# Side-chain substitutions in a nanobody against a DUF6471 domain

The target was a DUF6471 domain-containing protein from Alteromonadaceae. Its site was largely helical, formed by two stretches that lie far apart in sequence.

Target sequence: MDPQESINNRIALEPYKLAVKRYIRAMMMLKGVKYEDLSDALASRGIVIKAGNLRSKINKGMIATDLFIALIEILDVQQTAMVDILKLLDQSSENS

Starting nanobody sequence: EVQLVESGGGLVQAGGSLRLSCVASGIDVSDNFLAWYRQPPGNERDWVATIRGDTTNYADSVKGRFTVSRDNAKNTLYLQMNSLEPEDTATYYCWDLFYNIWGQGTLVTVSS

Structure prediction before any mutation:
């Protein structure tokens, strides 16, 4: 991959990372779910990620697709998640 | 233009009650993720309560005393505050997740 293309891709993808971060943190707030709770729920599914590492992944918006699906299922938001995330993307510009 | 306007703040005695309103325009309160925050004098803004659809959640410090609700017909979010304490003194703000928009706030002062 051209190094300039890699840089351009990271810049272009930043709004997507931000939308994922904002969405997951908002759903945790709404449902009263802490990072420790997510870590425990993942562990019950055989996925071992410490709460601190999980916080870092979520705060950076750098979540692999398989982990993202697991988190959406644990939070029980699979019916609305994509619509909400896309709505967050549409509102990614500065405050109107 | 999306706008949130808080009202209902004022001076109240400890143990008293107060209901705050947040009138929304440009967005539909029934379809959005909405929250109340408060900023005590000289402190950071703290989360108070969140509502989306029929789901609500509250900060531990206000649970059992505060109730968030909405009136879809008036496009208004409410915060019912009971058993008020001096520590509840703050400027209260409403916030929308999707637009990341804050109101200008309404001051609540609880005297002992």
């Amino acid at each position: 991959m051209d190094p300039q293309e890699s840089i351009n891709n990271r810049i272009a993808l930043e709004p997507y990372k931000l939308a994922v971060k904002r969405y997951i943190r908002a759903m945790m707030m709404l449902k009263g779910v802490k990072y420790e709770d997510l870590s425990d729920a993942l562990a019950s599914r055989g996925i071992v990620i410490k709460a601190g590492n999980l916080r870092s992944k979520i705060n950076k918006g750098m979540i692999a697709t398989d982990l993202f699906i697991a988190l959406i299922e644990i939070l029980d938001v699979q019916q609305t998640a994509m619509v909400d995330i896309l709505k967050l993307l549409d509102q990614s510009s500065e405050n109107s | 233009e999306v706008q949130l306007v808080e009202s209902g703040g004022g001076l109240v005695q400890a143990g008293g009650s107060l209901r705050l309103s947040c009138v929304a325009s440009g967005i539909d309160v029934s379809d959005n993720f909405l929250a109340w925050y408060r900023q005590p004098p000289g402190n950071e803004r703290d989360w108070v309560a969140t509502i989306r659809g029929d789901t609500t959640n509250y900060a531990d410090s206000v649970k059992g005393r505060f109730t968030v609700s909405r009136d879809n017909a008036k496009n208004t979010l409410y915060l019912q505050m009971n058993s008020l304490e001096p520590e509840d003194t703050a400027t209260y703000y409403c916030w929308d997740l999707f637009y990341n928009i804050w109101g200008q706030g309404t001051l609540v002062t609880v005297s002992s």

Residues are numbered sequentially along each chain, without an antibody numbering scheme. All structures were computed, and each change was judged from the predicted interface rather than by experiment.

One stretch of the target offered Ala26, Met27, Met29 and Leu30, a nonpolar patch flanked by Arg22 and Lys31. The other offered Asp84, Lys87, Leu88 and Gln91. The nanobody met them with its three binding loops, CDR1 to CDR3, and with framework residue Trp47, which lay against target Met29. Each round altered the best design so far, called the parent sequence.

## Round 1: Valine in place of Thr50

With valine in place of Thr50 in CDR2, the nanobody ranked higher. Threonine had rested against target Leu30, whereas valine touched both Leu30 and Met29. The two side chains are similar in shape, but valine has a methyl group where threonine has a hydroxyl, which probably suited these nonpolar neighbours better. Val50 entered the parent sequence.

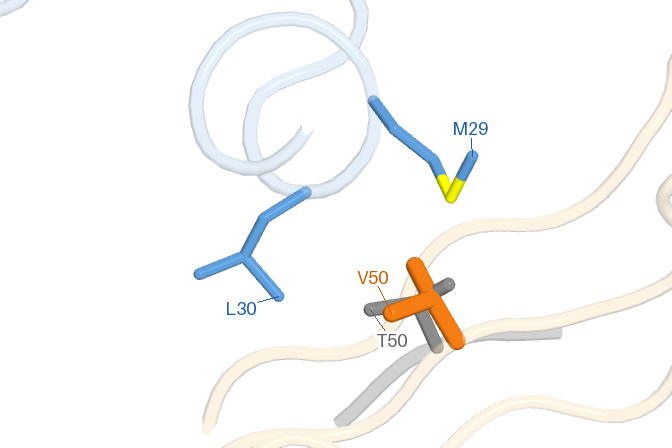
Valine (orange) in place of nanobody Thr50 (gray), with target Met29 and Leu30 (blue). Throughout, dashed lines are the polar contacts of just the one model drawn; some don't hold up in repeat predictions, and the text doesn't count them.

## Round 2: Tryptophan in place of Phe33, tyrosine in place of Phe98

Tryptophan in place of Phe33 in CDR1, together with tyrosine in place of Phe98 in CDR3, made predicted binding much weaker. In the parent, Phe33 lay on target Ala26, Met27, Met29 and Leu30, and Phe98 on Asp84, Lys87 and Leu88. The variant could not be placed reliably on the target. Both substitutions added bulk and a polar group, but either could have been responsible, and neither was kept.

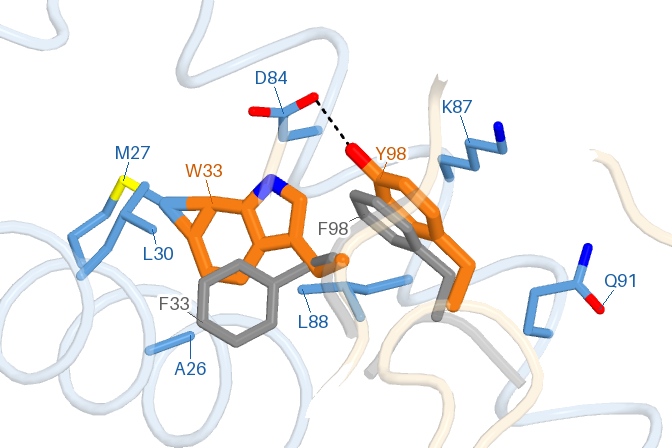
Tryptophan in place of Phe33 and tyrosine in place of Phe98, with target residues including Ala26, Leu30, Lys87 and Leu88.

## Round 3: Tryptophan in place of Asn32, serine in place of Thr55

The ranking hardly moved with tryptophan in place of Asn32 in CDR1 and serine in place of Thr55 in CDR2. Tryptophan leaned on target Lys87, which asparagine had only grazed in the parent, and serine preserved the contact with target Leu30. Nanobody Arg52 also came near the like-charged Lys87, possibly offsetting the extra packing. The parent sequence was retained.

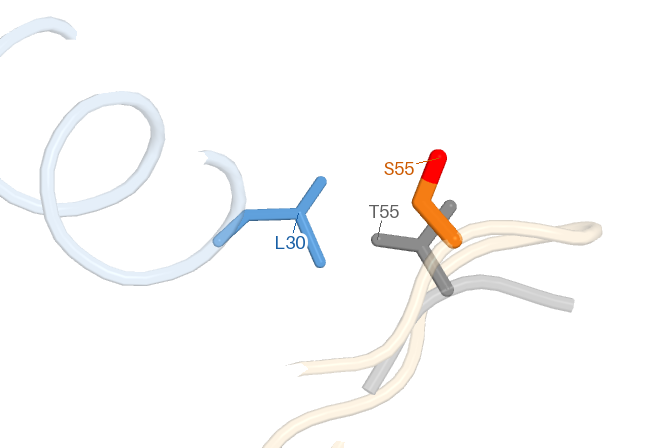
Serine in place of Thr55, beside target Leu30.

## Round 4: Aspartate in place of Phe98

Aspartate in place of Phe98 ranked far lower and was discarded. No dependable arrangement of the complex emerged. Although target Lys87 might seem to invite a negative charge, the phenylalanine ring had also covered Leu88 and Asp84. A short carboxylate would give up that packing and could repel Asp84.

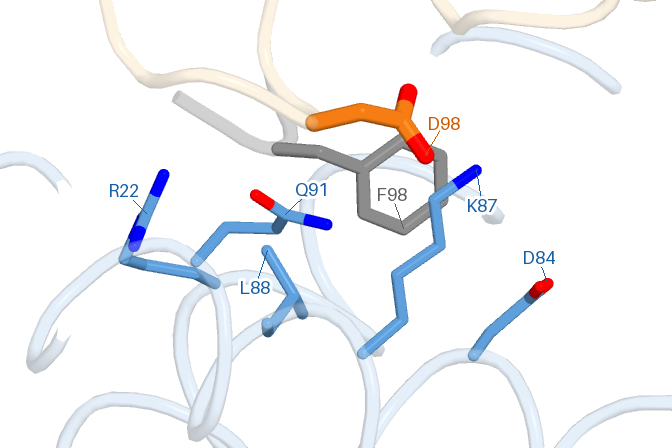
Aspartate in place of Phe98, laid onto the earlier design's pose, with target Arg22, Asp84, Lys87, Leu88 and Gln91.

## Round 5: Phenylalanine in place of Ile51 and Tyr99

Predicted binding was weaker with phenylalanine in place of both Ile51 in CDR2 and Tyr99 in CDR3. Position 51 lost its faint contact with target Leu30, while position 99 still lay against target Gln91, and nanobody Asn57 gained a contact with Leu30. These small shifts did not explain the decline. The pair was set aside.

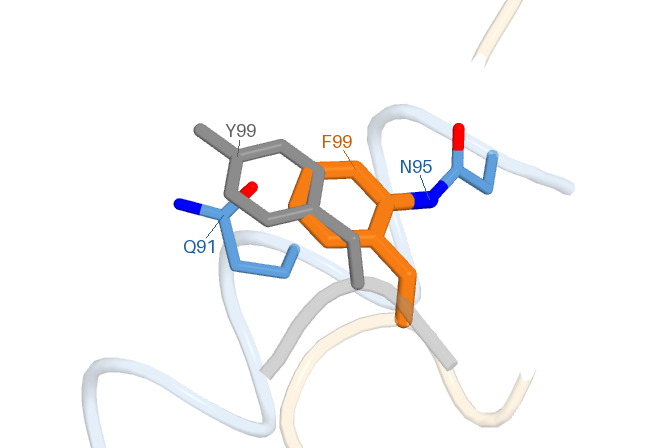
Phenylalanine in place of Tyr99, with target Gln91 and Asn95.

## Round 6: Arginine in place of Phe33, aspartate in place of Tyr99

A variant with arginine in place of Phe33 and aspartate in place of Tyr99 ranked far below the parent, which stayed unchanged. Its position on the target was uncertain. Charges had replaced the rings that met the target's nonpolar patch and Gln91. Burying arginine among methionines and leucine would probably be costly, although the two effects could not be separated.

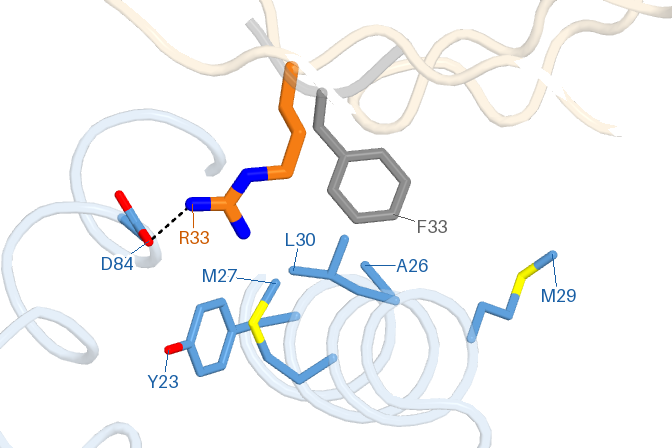
Arginine in place of Phe33, with target Tyr23, Ala26, Met27, Met29, Leu30 and Asp84.

## Round 7: Isoleucine in place of Thr56

Isoleucine in place of Thr56 in CDR2 left predicted binding essentially unchanged. Threonine had only brushed target Leu30, and isoleucine made no lasting contact. Unlike at position 50, the added nonpolar surface apparently had nothing to meet. Thr56 stayed.

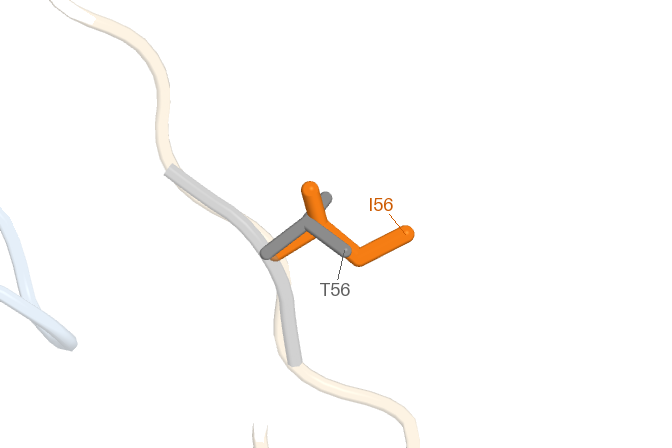
Isoleucine in place of Thr56, with no target residue close enough to be drawn.

## Round 8: Glycine in place of Asn57

The design ranked lower with glycine in place of Asn57 in CDR2. Asparagine had formed a hydrogen bond to the backbone of target Met29, a residue that glycine scarcely reached. Nanobody Leu97 also traded its backbone hydrogen bond to target Arg22 for simple packing. A new salt bridge between nanobody Asp60 and target Lys34 apparently did not compensate, and Asn57 was retained.

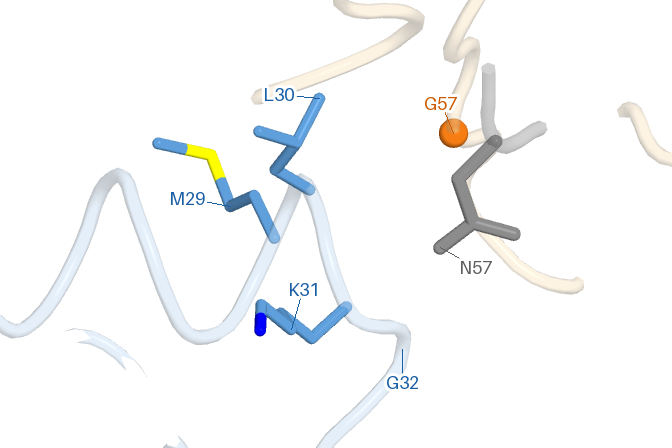
Glycine in place of Asn57, with target Met29, Leu30, Lys31 and Gly32.

## Round 9: Tyrosine in place of Arg52, phenylalanine in place of Leu97

Tyrosine in place of Arg52 in CDR2 and phenylalanine in place of Leu97 in CDR3 together gave stronger predicted binding. Arginine had touched target Leu30 and formed a salt bridge with Asp84. Tyrosine hydrogen-bonded to Asp84 instead, and packed against Met27, Leu30 and Asp84, bridging the two stretches of the site.

Phenylalanine preserved leucine's contacts with target Ala26 and Leu88 and its backbone hydrogen bond to Arg22, and added packing against Arg22. Either ring, or both, may have supplied the gain. Both joined the parent sequence.

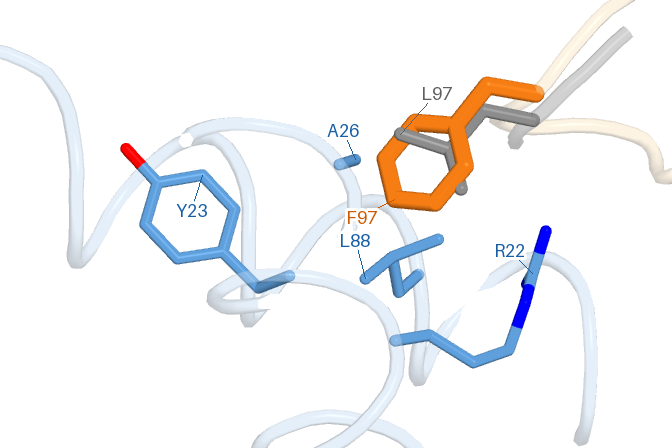
Phenylalanine in place of Leu97, with target Arg22, Tyr23, Ala26 and Leu88.

## Round 10: Isoleucine in place of Tyr52

With isoleucine in place of Tyr52, the ranking fell sharply, and the modelled complex became unreliable. Tyrosine, like arginine before it, could lie along target Leu30 and still offer a polar tip to Asp84. Isoleucine is shorter and has no such tip, which suggested that this position needed reach and hydrogen bonding as well as packing. Tyr52 remained.

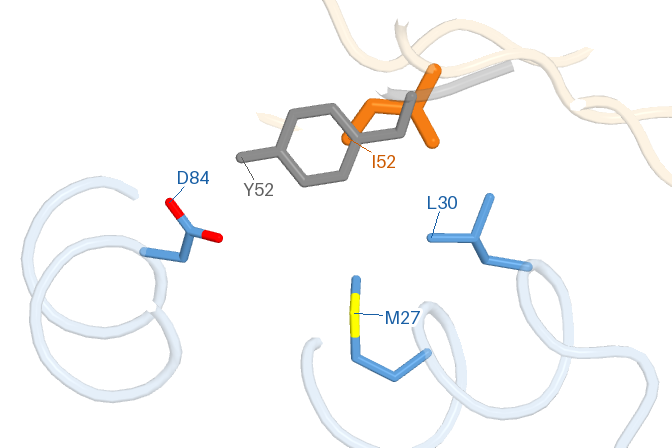
Isoleucine in place of Tyr52, with target Met27, Leu30 and Asp84.

## Round 11: Tyrosine in place of Asp31, methionine in place of Phe97

Combining tyrosine in place of Asp31 in CDR1 with methionine in place of Phe97 weakened predicted binding. Position 31 lost a backbone hydrogen bond to target Lys87. Methionine still packed against target Arg22, Ala26 and Leu88, but the backbone hydrogen bond to Arg22 disappeared. Side chains can influence such bonds by shifting a loop, and these losses may have outweighed a new contact between nanobody Tyr99 and target Asn95. Neither substitution was carried forward.

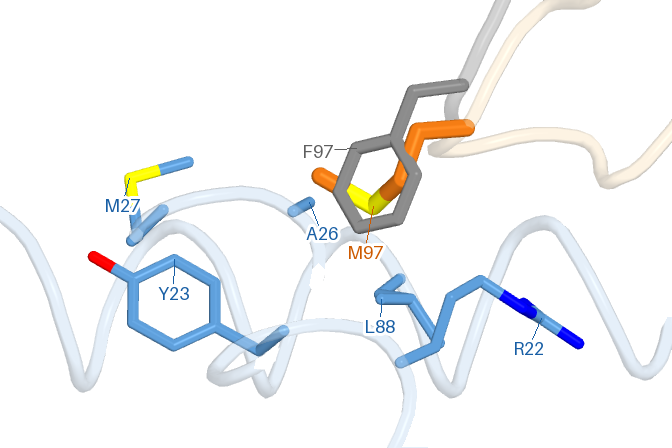
Methionine in place of Phe97, with target Arg22, Tyr23, Ala26, Met27 and Leu88.

## Round 12: Phenylalanine in place of Thr55

Phenylalanine in place of Thr55 ranked about level with the parent and was not adopted. The ring kept the contact with target Leu30 and extended to Lys31. Together with the serine of round 3, this suggested a tolerant position at the rim of the interface, where extra contact earned little.

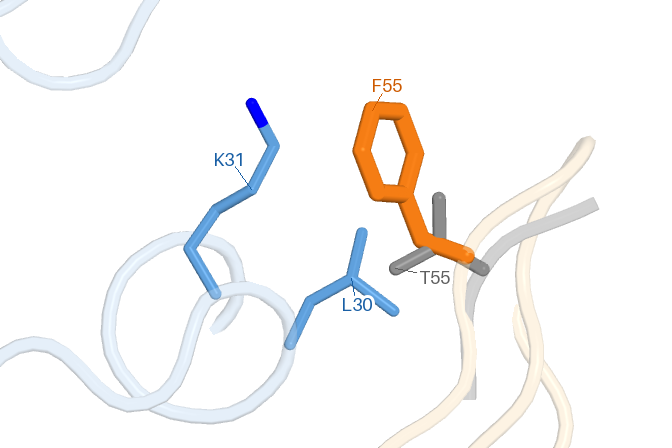
Phenylalanine in place of Thr55, with target Leu30 and Lys31.

## Round 13: Tyrosine in place of Ile51, glutamine in place of Phe98

Predicted binding was far weaker with tyrosine in place of Ile51 and glutamine in place of Phe98, so both were dropped. The variant had no credible placement on the target. Losing the ring that covered target Asp84, Lys87 and Leu88 was a plausible cause, given round 4. Ile51 had hardly touched the target, but an aromatic residue there had also accompanied the decline in round 5 and could have contributed.

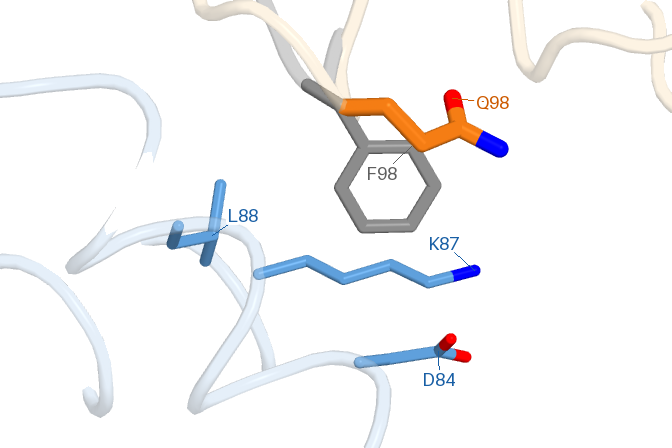
Glutamine in place of Phe98, with target Asp84, Lys87 and Leu88.

## Round 14: Leucine in place of Phe33

Leucine in place of Phe33 ranked higher and became part of the parent sequence. Phenylalanine had packed against target Ala26, Met27, Met29 and Leu30, whereas leucine only skimmed Ala26 and Met27. The contacts alone therefore did not explain the gain. A smaller nonpolar side chain may have eased crowding near the rings introduced at positions 52 and 97.

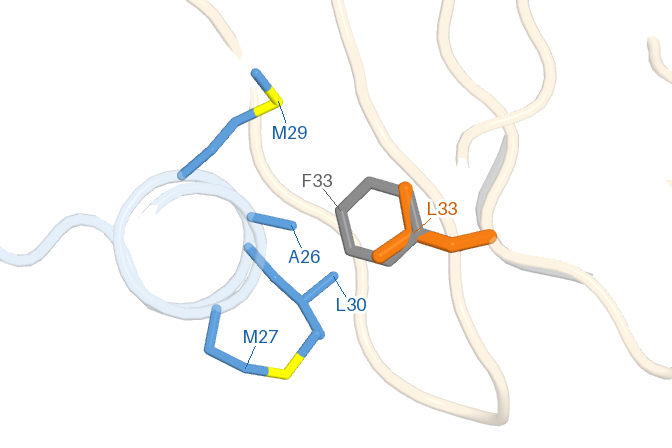
Leucine in place of Phe33, with target Ala26, Met27, Met29 and Leu30.

## Round 15: Histidine in place of Tyr99, glutamate in place of Asn100

Two CDR3 substitutions, histidine in place of Tyr99 and glutamate in place of Asn100, lowered the ranking. Histidine stayed against target Gln91 and gained a backbone hydrogen bond to Asn95. Glutamate kept asparagine's packing against target Arg22 and added a salt bridge to it. The new bonds did not account for the outcome, though exposed polar pairs often gain little because water competes for both partners. The parent sequence stood.

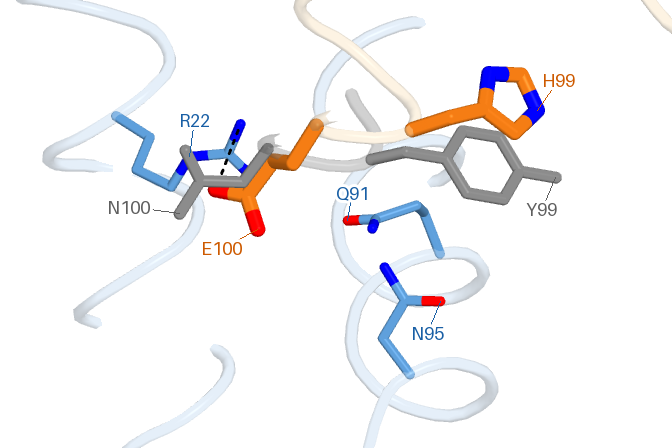
Histidine in place of Tyr99 and glutamate in place of Asn100, with target Arg22, Gln91 and Asn95.

## Round 16: Histidine in place of Leu33

Histidine in place of Leu33 greatly weakened predicted binding and left the complex without a well-defined arrangement. Leucine had touched target Ala26 and Met27 only lightly, but both it and phenylalanine were wholly nonpolar. Histidine's ring nitrogens probably lacked partners over this patch, consistent with the arginine variant of round 6. Leu33 was kept.

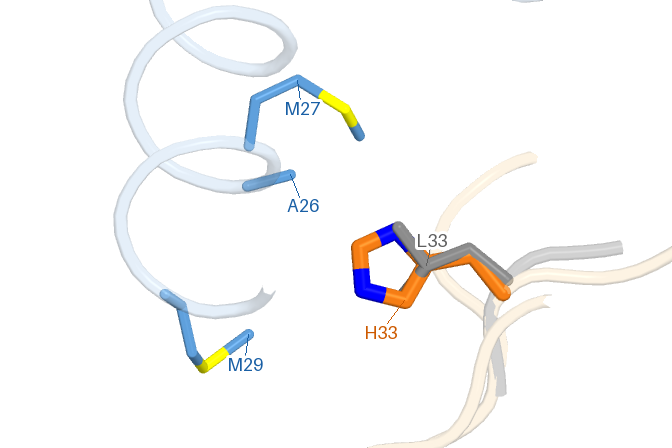
Histidine in place of Leu33, with target Ala26, Met27 and Met29.

## Round 17: Phenylalanine in place of Asn57

The nanobody ranked much lower with phenylalanine in place of Asn57, and no trustworthy complex was obtained. Like glycine, phenylalanine could not supply a side-chain hydrogen bond to the backbone of target Met29, and its bulk may also have crowded the interface. The substitution was rejected.

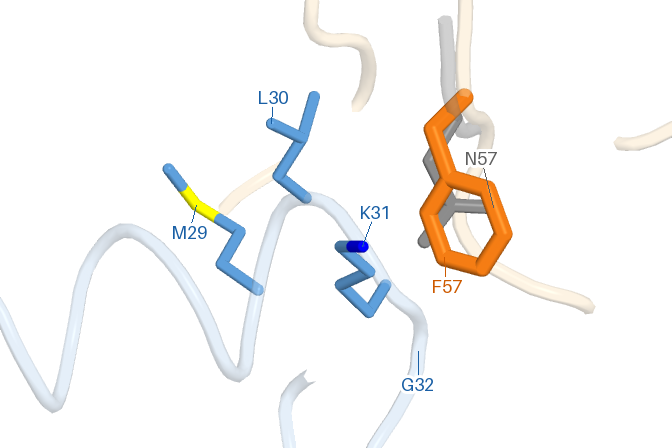
Phenylalanine in place of Asn57, with target Met29, Leu30, Lys31 and Gly32.

## The resulting design

The best design was the parent sequence established in round 14, carrying Leu33, Val50, Tyr52 and Phe97. It ranked far higher than the starting nanobody, and its interface was predicted with confidence.

Final nanobody sequence: EVQLVESGGGLVQAGGSLRLSCVASGIDVSDNLLAWYRQPPGNERDWVAVIYGDTTNYADSVKGRFTVSRDNAKNTLYLQMNSLEPEDTATYYCWDFFYNIWGQGTLVTVSS

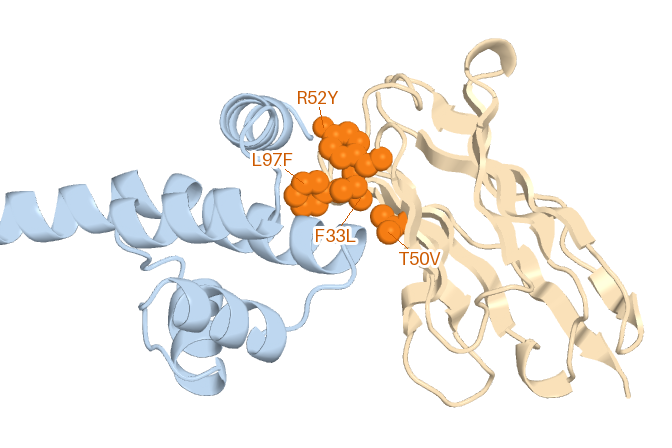
The whole final complex, with the target in pale blue, the nanobody in pale orange and the side chains that differ from the start as orange spheres.

## What this target wanted from a binder

The predictions favored nonpolar cover for the target's patch from Ala26 to Leu30, supplied by nanobody Trp47, Val50 and a modestly sized Leu33. They favored a long side chain with a polar tip at position 52, where tyrosine spanned target Met27, Leu30 and Asp84. In CDR3, the preferred design set Phe97 against target Arg22, Ala26 and Leu88, Phe98 against Asp84, Lys87 and Leu88, and Tyr99 against Gln91. Hydrogen bonds from nanobody Asn57 to the target Met29 backbone, and from the backbones of Asp31 and Phe97 to target Lys87 and Arg22, appeared worth preserving.

The predictions argued against polar or charged residues at nanobody positions 33 and 98, a short nonpolar residue at 52, and glycine or a bulky ring at 57. Aromatic residues at 51 were doubtful, though tested only in pairs, and changes at 55 and 56 made little difference. Overall, they favored matching each side chain's size and polarity to its neighbours over simply adding contacts.